Designing a nanobody against a Sunxiuqinia DUF721 protein

The target was a DUF721 domain-containing protein from Sunxiuqinia, and the sequence used may represent just one domain of it. The site in question was an almost entirely helical surface with a mix of nonpolar and charged side chains.

Target sequence: MRRSNTQKLSDILKDYIEENRLGKKLTEVDLIASWEKVVGPMIAKYTESLRINNGTLFVKSSSPALRSELVMMKEQLKARLNEQAGEDIIKEIIFR

The binder was a 112-residue nanobody (VHH) that started as: EVQLVESGGGLVQAGGSLRLSCVASGIKLNNFIRAWYRQPPGNERDWVATIFESDTDYADSVKGRFTVSRDNAKNTLYLQMNSLEPEDTATYYCWDFRYDIWGQGTLVTVSS

The predicted pose of the binder on its target:
């Protein structure tokens, strides 16, 4: 591998950090975009936080009425989100 | 079976107005989230307006010109479109969140 030798461990570490930050941003953007595409901008506006961990999607909504509707549609939402992703990434959804 | 049928599209000159209707059948749910989307020729479907309970929201490009409303007695969603611009030319679709169903669309063409 041929980089200049002064572009050593510090530059490699910097590239690694930037690559991981970019990857994180793209993942968060992709998740937010998929959610908004499935539920629409209004529901996305009422979504306070959206997080995925080990196949579980955690959704926090600022509207109790909306959250009640979303809970009733949990399986449909899971199916729509996985279809949007092209694979069965989401195994469970938890609404807070 | 739940169905959505849009109507009211047509050709209109810039600056004009149209009122679109979306009649739902097979179910009557007053508080369901319903929305208008539009698909300009050769482009992706874009969100236009949503109504949920008494709350409404609009895309920035149509705020102040478009108004979404509903008539629960007629199970109908409306989109009043004023001050139409050529950029508003699109097929307009009604969408119901709960059933994830779309109507067949109604074409609006705004001539300059």
């Amino acid at each position: 591998m041929r980089r200049s030798n002064t572009q050593k461990l510090s530059d490699i570490l910097k590239d690694y950090i930037e690559e991981n930050r970019l990857g994180k941003k793209l993942t968060e953007v992709d998740l937010i975009a998929s959610w908004e595409k499935v539920v629409g901008p209004m529901i996305a506006k009422y979504t306070e936080s959206l997080r995925i961990n080990n196949g579980t999607l955690f959704v926090k909504s600022s509207s109790p009425a909306l959250r009640s509707e979303l809970v009733m549609m949990k399986e449909q939402l899971k199916a729509r989100l996985n279809e949007q992703a092209g694979e069965d990434i989401i195994k469970e959804i938890i609404f807070r | 079976e739940v169905q959505l049928v849009e109507s009211g599209g047509g050709l209109v000159q810039a600056g004009g107005s149209l009122r679109l209707s979306c009649v739902a059948s097979g179910i009557k749910l007053n508080n369901f989230i319903r929305a208008w989307y539009r698909q300009p020729p050769g482009n992706e479907r874009d969100w236009v307006a949503t109504i949920f309970e008494s709350d409404t929201d609009y895309a920035d490009s149509v705020k102040g010109r478009f108004t979404v409303s509903r008539d629960n007695a007629k199970n109908t969603l409306y989109l009043q479109m004023n001050s139409l611009e050529p950029e508003d030319t699109a097929t307009y679709y009604c969408w119901d969140f709960r059933y994830d169903i779309w109507g067949q669309g109604t074409l609006v063409t705004v001539s300059s």

Residues are numbered sequentially along each chain, not by an antibody scheme. All structures and effects described here came from computation, not from experiments. At each step, a script made one or more substitutions in the working design, meaning the best binder found up to then.

Step 1 changed arginine 98 to leucine in the binder's CDR3 loop and was predicted to weaken binding. It traded a positive charge for a shorter, nonpolar side chain. Neither the starting nanobody nor this variant could be placed reliably on the target, so no contact could account for the drop. Arg98 stayed.

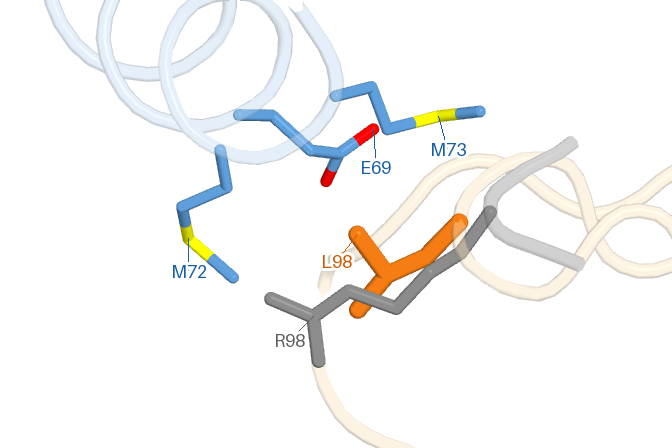
Arginine 98 to leucine near target Glu69, Met72 and Met73, with the old side chain in gray, the new one in orange and target residues in blue. Only one of the repeated predictions is pictured each time, with dashes for its possible hydrogen bonds; the description keeps to bonds found in a majority of the models.

Step 2 combined phenylalanine 32 to lysine in CDR1, threonine 50 to valine in CDR2 and arginine 98 to valine, and it ranked lower. In effect, a positive charge moved from CDR3 to CDR1 while a ring and a hydroxyl disappeared. The binding geometry remained uncertain, and all three substitutions were discarded.

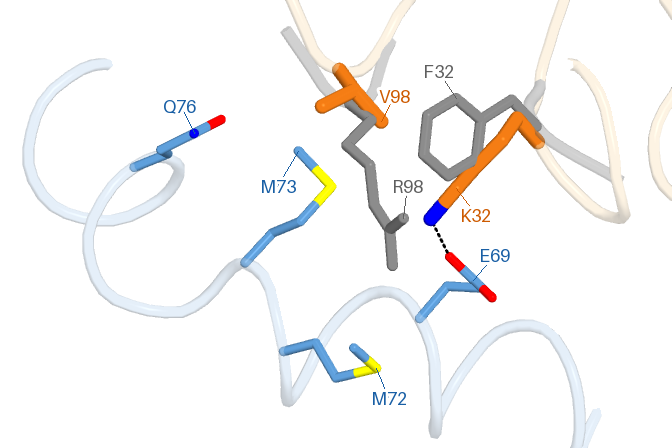
Arginine 98 to valine and phenylalanine 32 to lysine, with target Glu69, Met72, Met73 and Gln76.

In step 3, phenylalanine 52 to glutamate in CDR2 came with tryptophan 95 to isoleucine in CDR3, and predicted affinity decreased. Losing large aromatic side chains may have removed useful packing surface, though there was no dependable model of the complex to confirm it. The working design was unchanged.

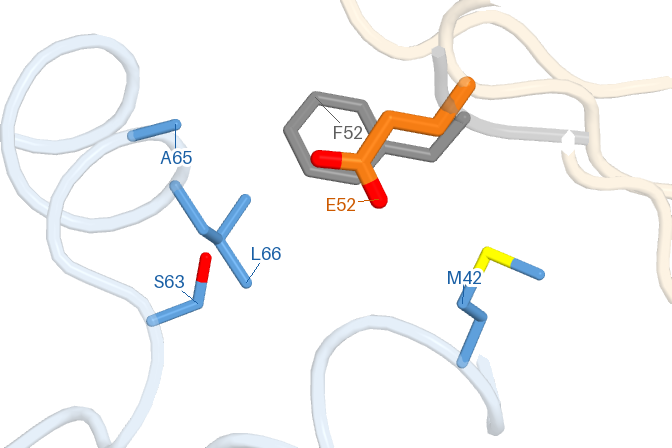
Phenylalanine 52 to glutamate, with target Met42, Ser63, Ala65 and Leu66.

Step 4 took isoleucine 33 to alanine in CDR1, along with phenylalanine 52 to arginine and glutamate 53 to lysine in CDR2. The set was predicted to diminish binding and was dropped. It made these loops more positive and less hydrophobic, but left their position on the target unresolved.

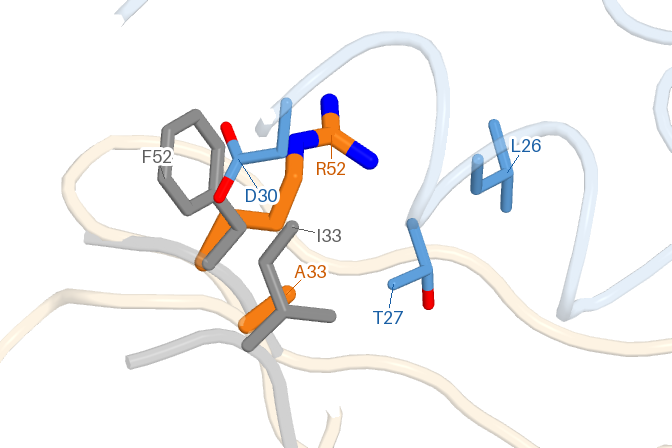
Phenylalanine 52 to arginine and isoleucine 33 to alanine near target Leu26, Thr27 and Asp30, with the old binder overlaid on the new pose.

Step 5, phenylalanine 52 to histidine, aspartate 55 to tryptophan and phenylalanine 97 to valine, ranked below the working design. CDR2 gained a bulky ring at position 55 while CDR3 lost one at 97. No trustworthy contacts emerged to show which change mattered, and none was kept.

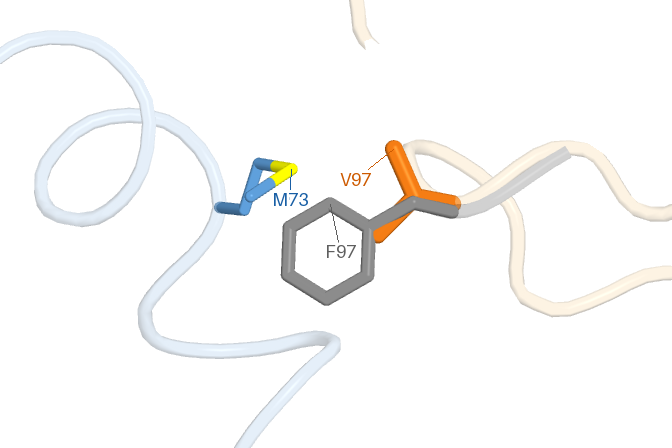
Phenylalanine 97 to valine near target Met73, with the old binder superimposed on the new pose.

Step 6 changed only phenylalanine 52 to leucine, and predicted affinity stayed about the same. Leucine preserved the hydrophobic character without the ring. With neither version settling convincingly on the target, the tie said little about what this position would need in a formed interface. Phe52 remained.

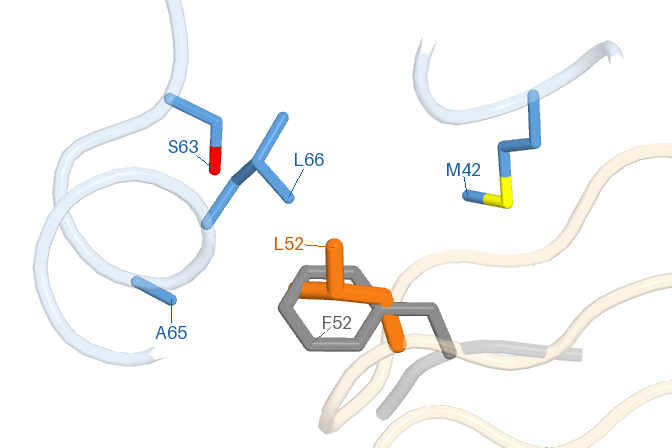
Phenylalanine 52 to leucine beside target Met42, Ser63, Ala65 and Leu66.

Step 7 paired phenylalanine 52 to arginine with arginine 98 to isoleucine and was predicted to weaken binding. Shifting a positive charge from CDR3 to CDR2 again gave no credible placement from which to read a cause. The pair was set aside.

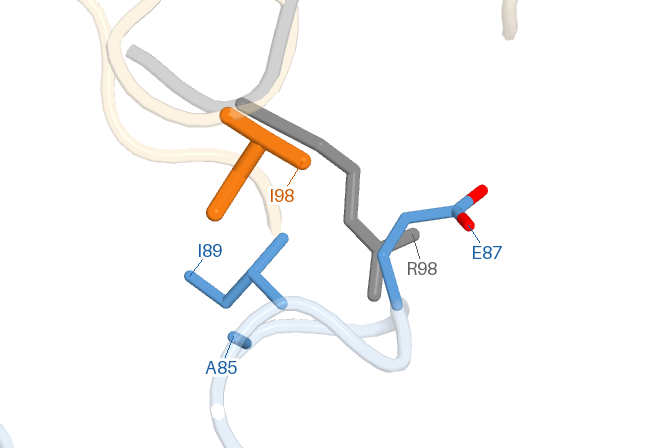
Arginine 98 to isoleucine near target Ala85, Glu87 and Ile89, with the old binder overlaid on the new pose.

In step 8, phenylalanine 32 to leucine and arginine 98 to histidine left the ranking essentially level. Both side chains became smaller, and position 98 lost most of its charge. The complex was still too uncertain to interpret, so the starting sequence continued as the working design.

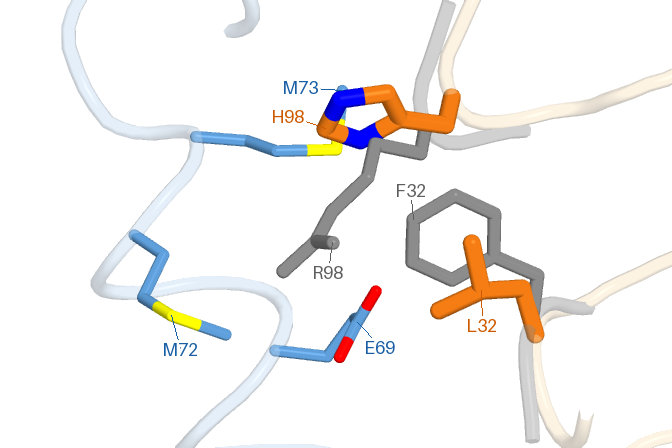
Arginine 98 to histidine and phenylalanine 32 to leucine, with target Glu69, Met72 and Met73.

Step 9, phenylalanine 32 to tyrosine, made no appreciable difference to predicted binding. The added hydroxyl offered a possible hydrogen bond, but the nanobody still had no well-defined orientation on the target. It was not carried forward.

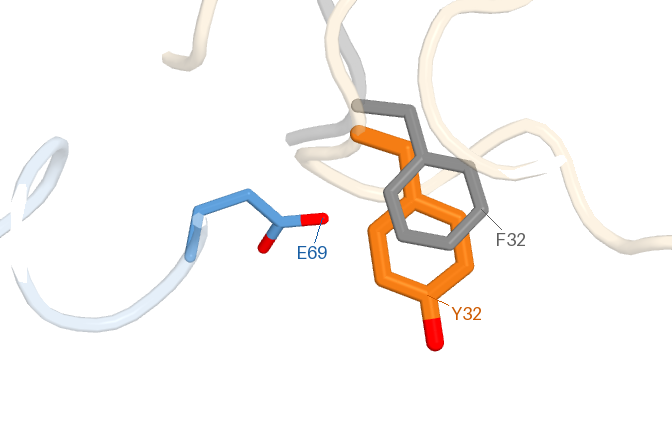
Phenylalanine 32 to tyrosine beside target Glu69.

Step 10 changed tyrosine 99 to serine and aspartate 100 to asparagine, both in CDR3, and was predicted to strengthen binding. For the first time, the modelled complex was reliable enough to read. Binder Asn100 lay against target Arg80, and Ser99 grazed the same residue. Simple charge pairing did not explain this, since the binder gave up a negative charge at a position that ended up beside an arginine. Perhaps a less bulky, neutral stretch let the loop seat itself, but the two effects were not separated. Both substitutions entered the working design.

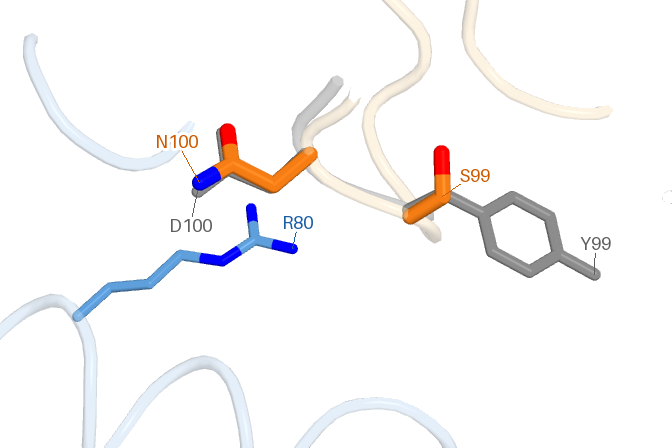
Aspartate 100 to asparagine and tyrosine 99 to serine, with target Arg80.

With glutamate 53 to arginine in step 11, predicted affinity increased. The CDR2 glutamate had only brushed target Ala65, whereas the arginine packed against it. Alanine offers no charged partner, so the benefit may have come from arginine's longer reach, though a broader effect of reversing the charge was also possible. Elsewhere, binder Phe97 lost its contact with target Leu70. Arg53 was kept.

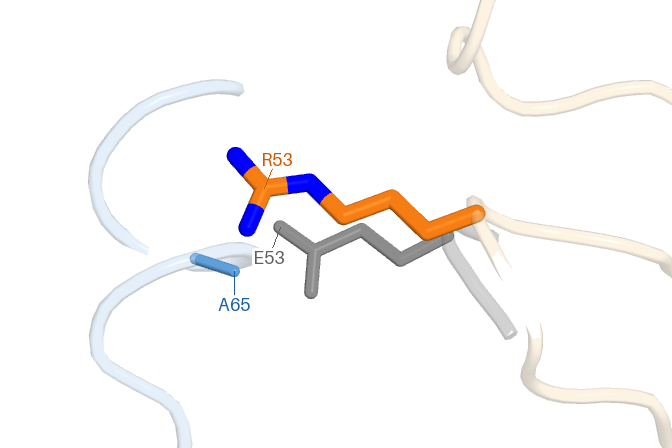
Glutamate 53 to arginine beside target Ala65.

Step 12 made two CDR1 substitutions, phenylalanine 32 to glycine and isoleucine 33 to valine, and ranked higher. Phe32 had made marginal contact with target Glu69, and the glycine had no consistent partner. Ile33 had rested against target Ile43 and Leu66, which the shorter valine only skimmed. Meanwhile, binder Phe97 gained packing against target Leu70 and Met73. A plausible reading is that trimming CDR1 let CDR3 settle onto this nonpolar patch. The pair was carried forward.

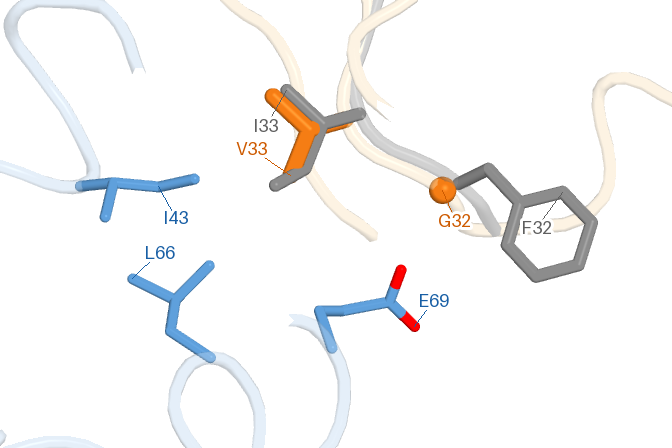
Isoleucine 33 to valine and phenylalanine 32 to glycine, with target Ile43, Leu66 and Glu69.

Step 13 changed aspartate 55 to glutamate in CDR2, and predicted affinity was about unchanged. Aspartate had scarcely reached target Met42. Glutamate, one methylene longer, packed against Met42 and Tyr46 and hydrogen-bonded to the tyrosine. However, binder Phe97 came away from target Met73, which may have offset the local gain. The working design retained Asp55.

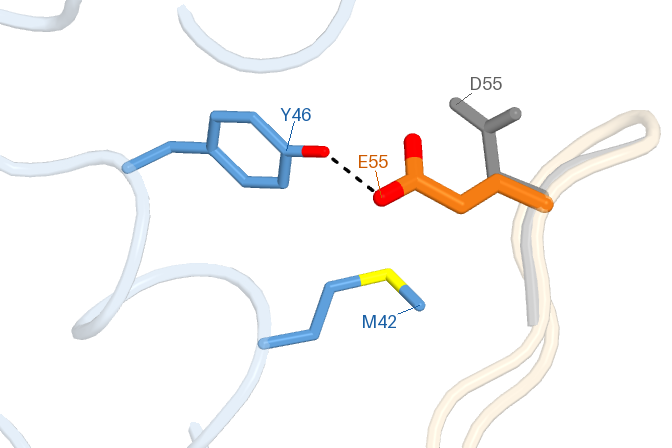
Aspartate 55 to glutamate, with target Met42 and Tyr46.

Step 14, phenylalanine 52 to methionine, was predicted to weaken binding sharply. The ring had spanned target Ala65, Leu66 and Glu69, while methionine held on to Leu66 alone. A new contact between binder Asp57 and target Met42 did not make up for it. Because methionine is also hydrophobic, this single substitution suggested that the helix favored the broad, rigid face of a ring over a flexible chain. Phe52 stayed.

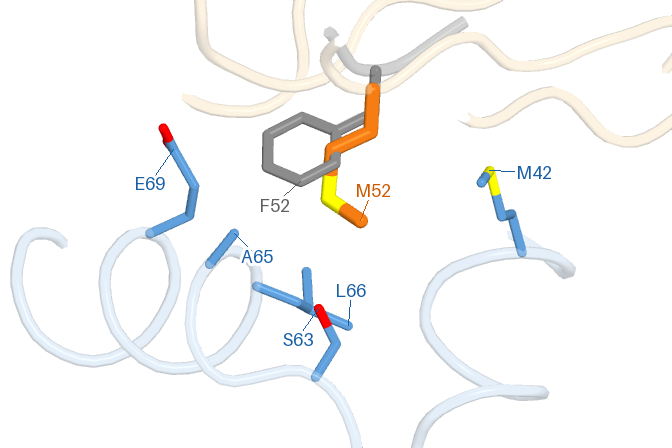
Phenylalanine 52 to methionine among target Met42, Ser63, Ala65, Leu66 and Glu69.

Step 15 combined phenylalanine 52 to valine, threonine 56 to leucine and arginine 98 to valine, and it ranked far lower. In the working design, Phe52 covered target Ala65, Leu66 and Glu69, and Thr56 lightly touched target Met42. Binder Arg98 formed a salt bridge with Glu69, leaned on Met73 and made a backbone hydrogen bond to Arg80. After the substitutions, the nanobody could no longer be placed with any certainty. Shortening two well-engaged side chains was the likely cause, although a contribution from Leu56 could not be excluded. The variant was discarded.

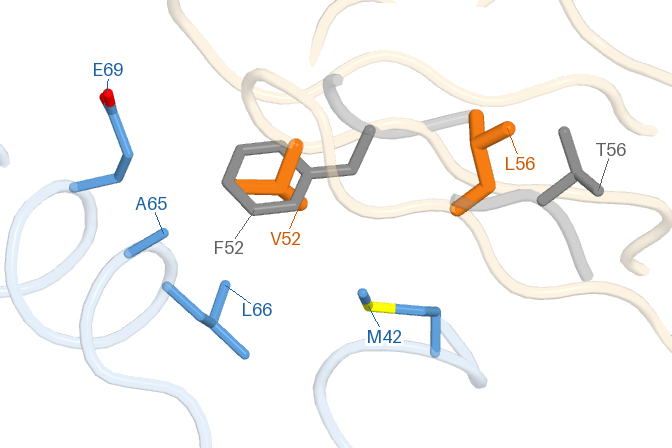
Phenylalanine 52 to valine and threonine 56 to leucine, with target Met42, Ala65, Leu66 and Glu69.

Step 16 introduced arginine 34 to serine, threonine 50 to proline and aspartate 55 to glutamate, which together were predicted to boost binding. Position 34 in CDR1 had no lasting target contact before or after. Thr50 had packed against target Met42, and proline's nonpolar ring extended that contact to target Pro41. Where Asp55 had just grazed Met42, Glu55 again engaged Met42 and Tyr46 and hydrogen-bonded to the latter, this time adding a salt bridge with target Lys45.

The changes spread further. Binder Trp47, in the framework, gained a hydrogen bond to target Glu36, Phe52 reached target Met42, and Trp95 met target Gly40, while Phe97 lost target Leu70 and Leu77. Since Glu55 alone had been neutral, the gain seemed to require one or both of its companions, possibly through a shift in how the nanobody sat. All three joined the working design.

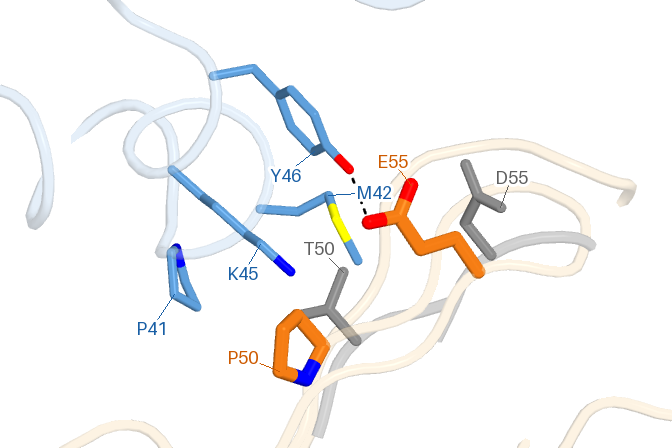
Aspartate 55 to glutamate and threonine 50 to proline, with target Pro41, Met42, Lys45 and Tyr46.

Step 17 changed arginine 53 to tyrosine, tryptophan 95 to tyrosine and arginine 98 to lysine, and predicted affinity decreased. Arg53 by then only brushed target Ala65, and its replacement found no stable contact. Trp95 had covered target Val39 and Gly40, whereas the smaller Tyr95 merely grazed target Arg80. Lys98 preserved the backbone hydrogen bond to Arg80 but lost arginine's salt bridge with target Glu69 and its packing against Met72 and Met73, so keeping the charge did not keep the interactions here. Binder Phe97 regained target Leu70, apparently too little to compensate. The blame could not be assigned to one substitution, and none was kept.

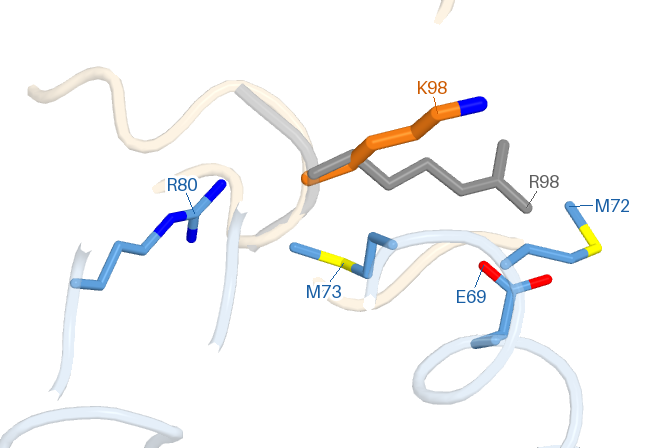
Arginine 98 to lysine, with target Glu69, Met72, Met73 and Arg80.

The best design overall was the one from step 16, which ranked far higher than the start and had a confidently predicted interface. It carried Gly32, Val33, Ser34, Pro50, Arg53, Glu55, Ser99 and Asn100.

Final sequence: EVQLVESGGGLVQAGGSLRLSCVASGIKLNNGVSAWYRQPPGNERDWVAPIFRSETDYADSVKGRFTVSRDNAKNTLYLQMNSLEPEDTATYYCWDFRSNIWGQGTLVTVSS

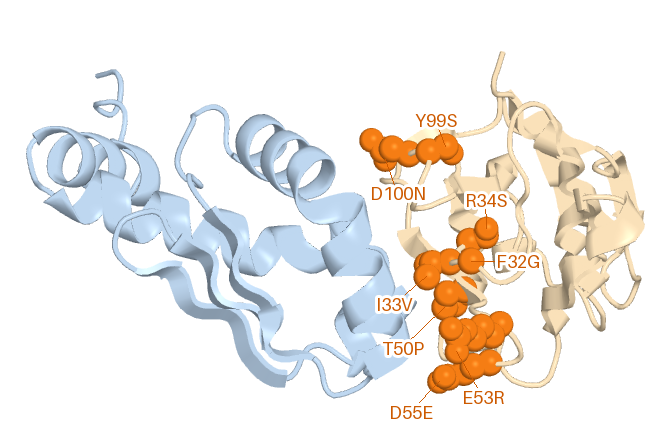
The whole final complex, with the target in pale blue, the binder in pale orange and side chains that differ from the start as orange spheres.

For this target, the predictions favored aromatic packing on the helices, supported by well-placed charges. The clearest case was binder Phe52, whose ring lay across target Met42, Ala65, Leu66 and Glu69. In CDR3, Trp95 covered target Val39 and Gly40, Phe97 packed against Val39, Ile43 and Met73, and Arg98 paired with Glu69 while resting on Met72 and Met73. Positions 97 and 98 also made backbone hydrogen bonds to target Arg80. The binder's acidic Glu55 and Asp57 paired with target Lys45, while Pro50 and framework Trp47 met target Pro41.

Around those positions, the predictions preferred arginine over glutamate at 53 and, judged only as pairs, small residues at 32 and 33 and neutral polar ones at 99 and 100. They argued against a flexible chain in place of Phe52 and, less directly, against shrinking Trp95 or replacing Arg98 in a formed interface, even with residues that look like conservative substitutes.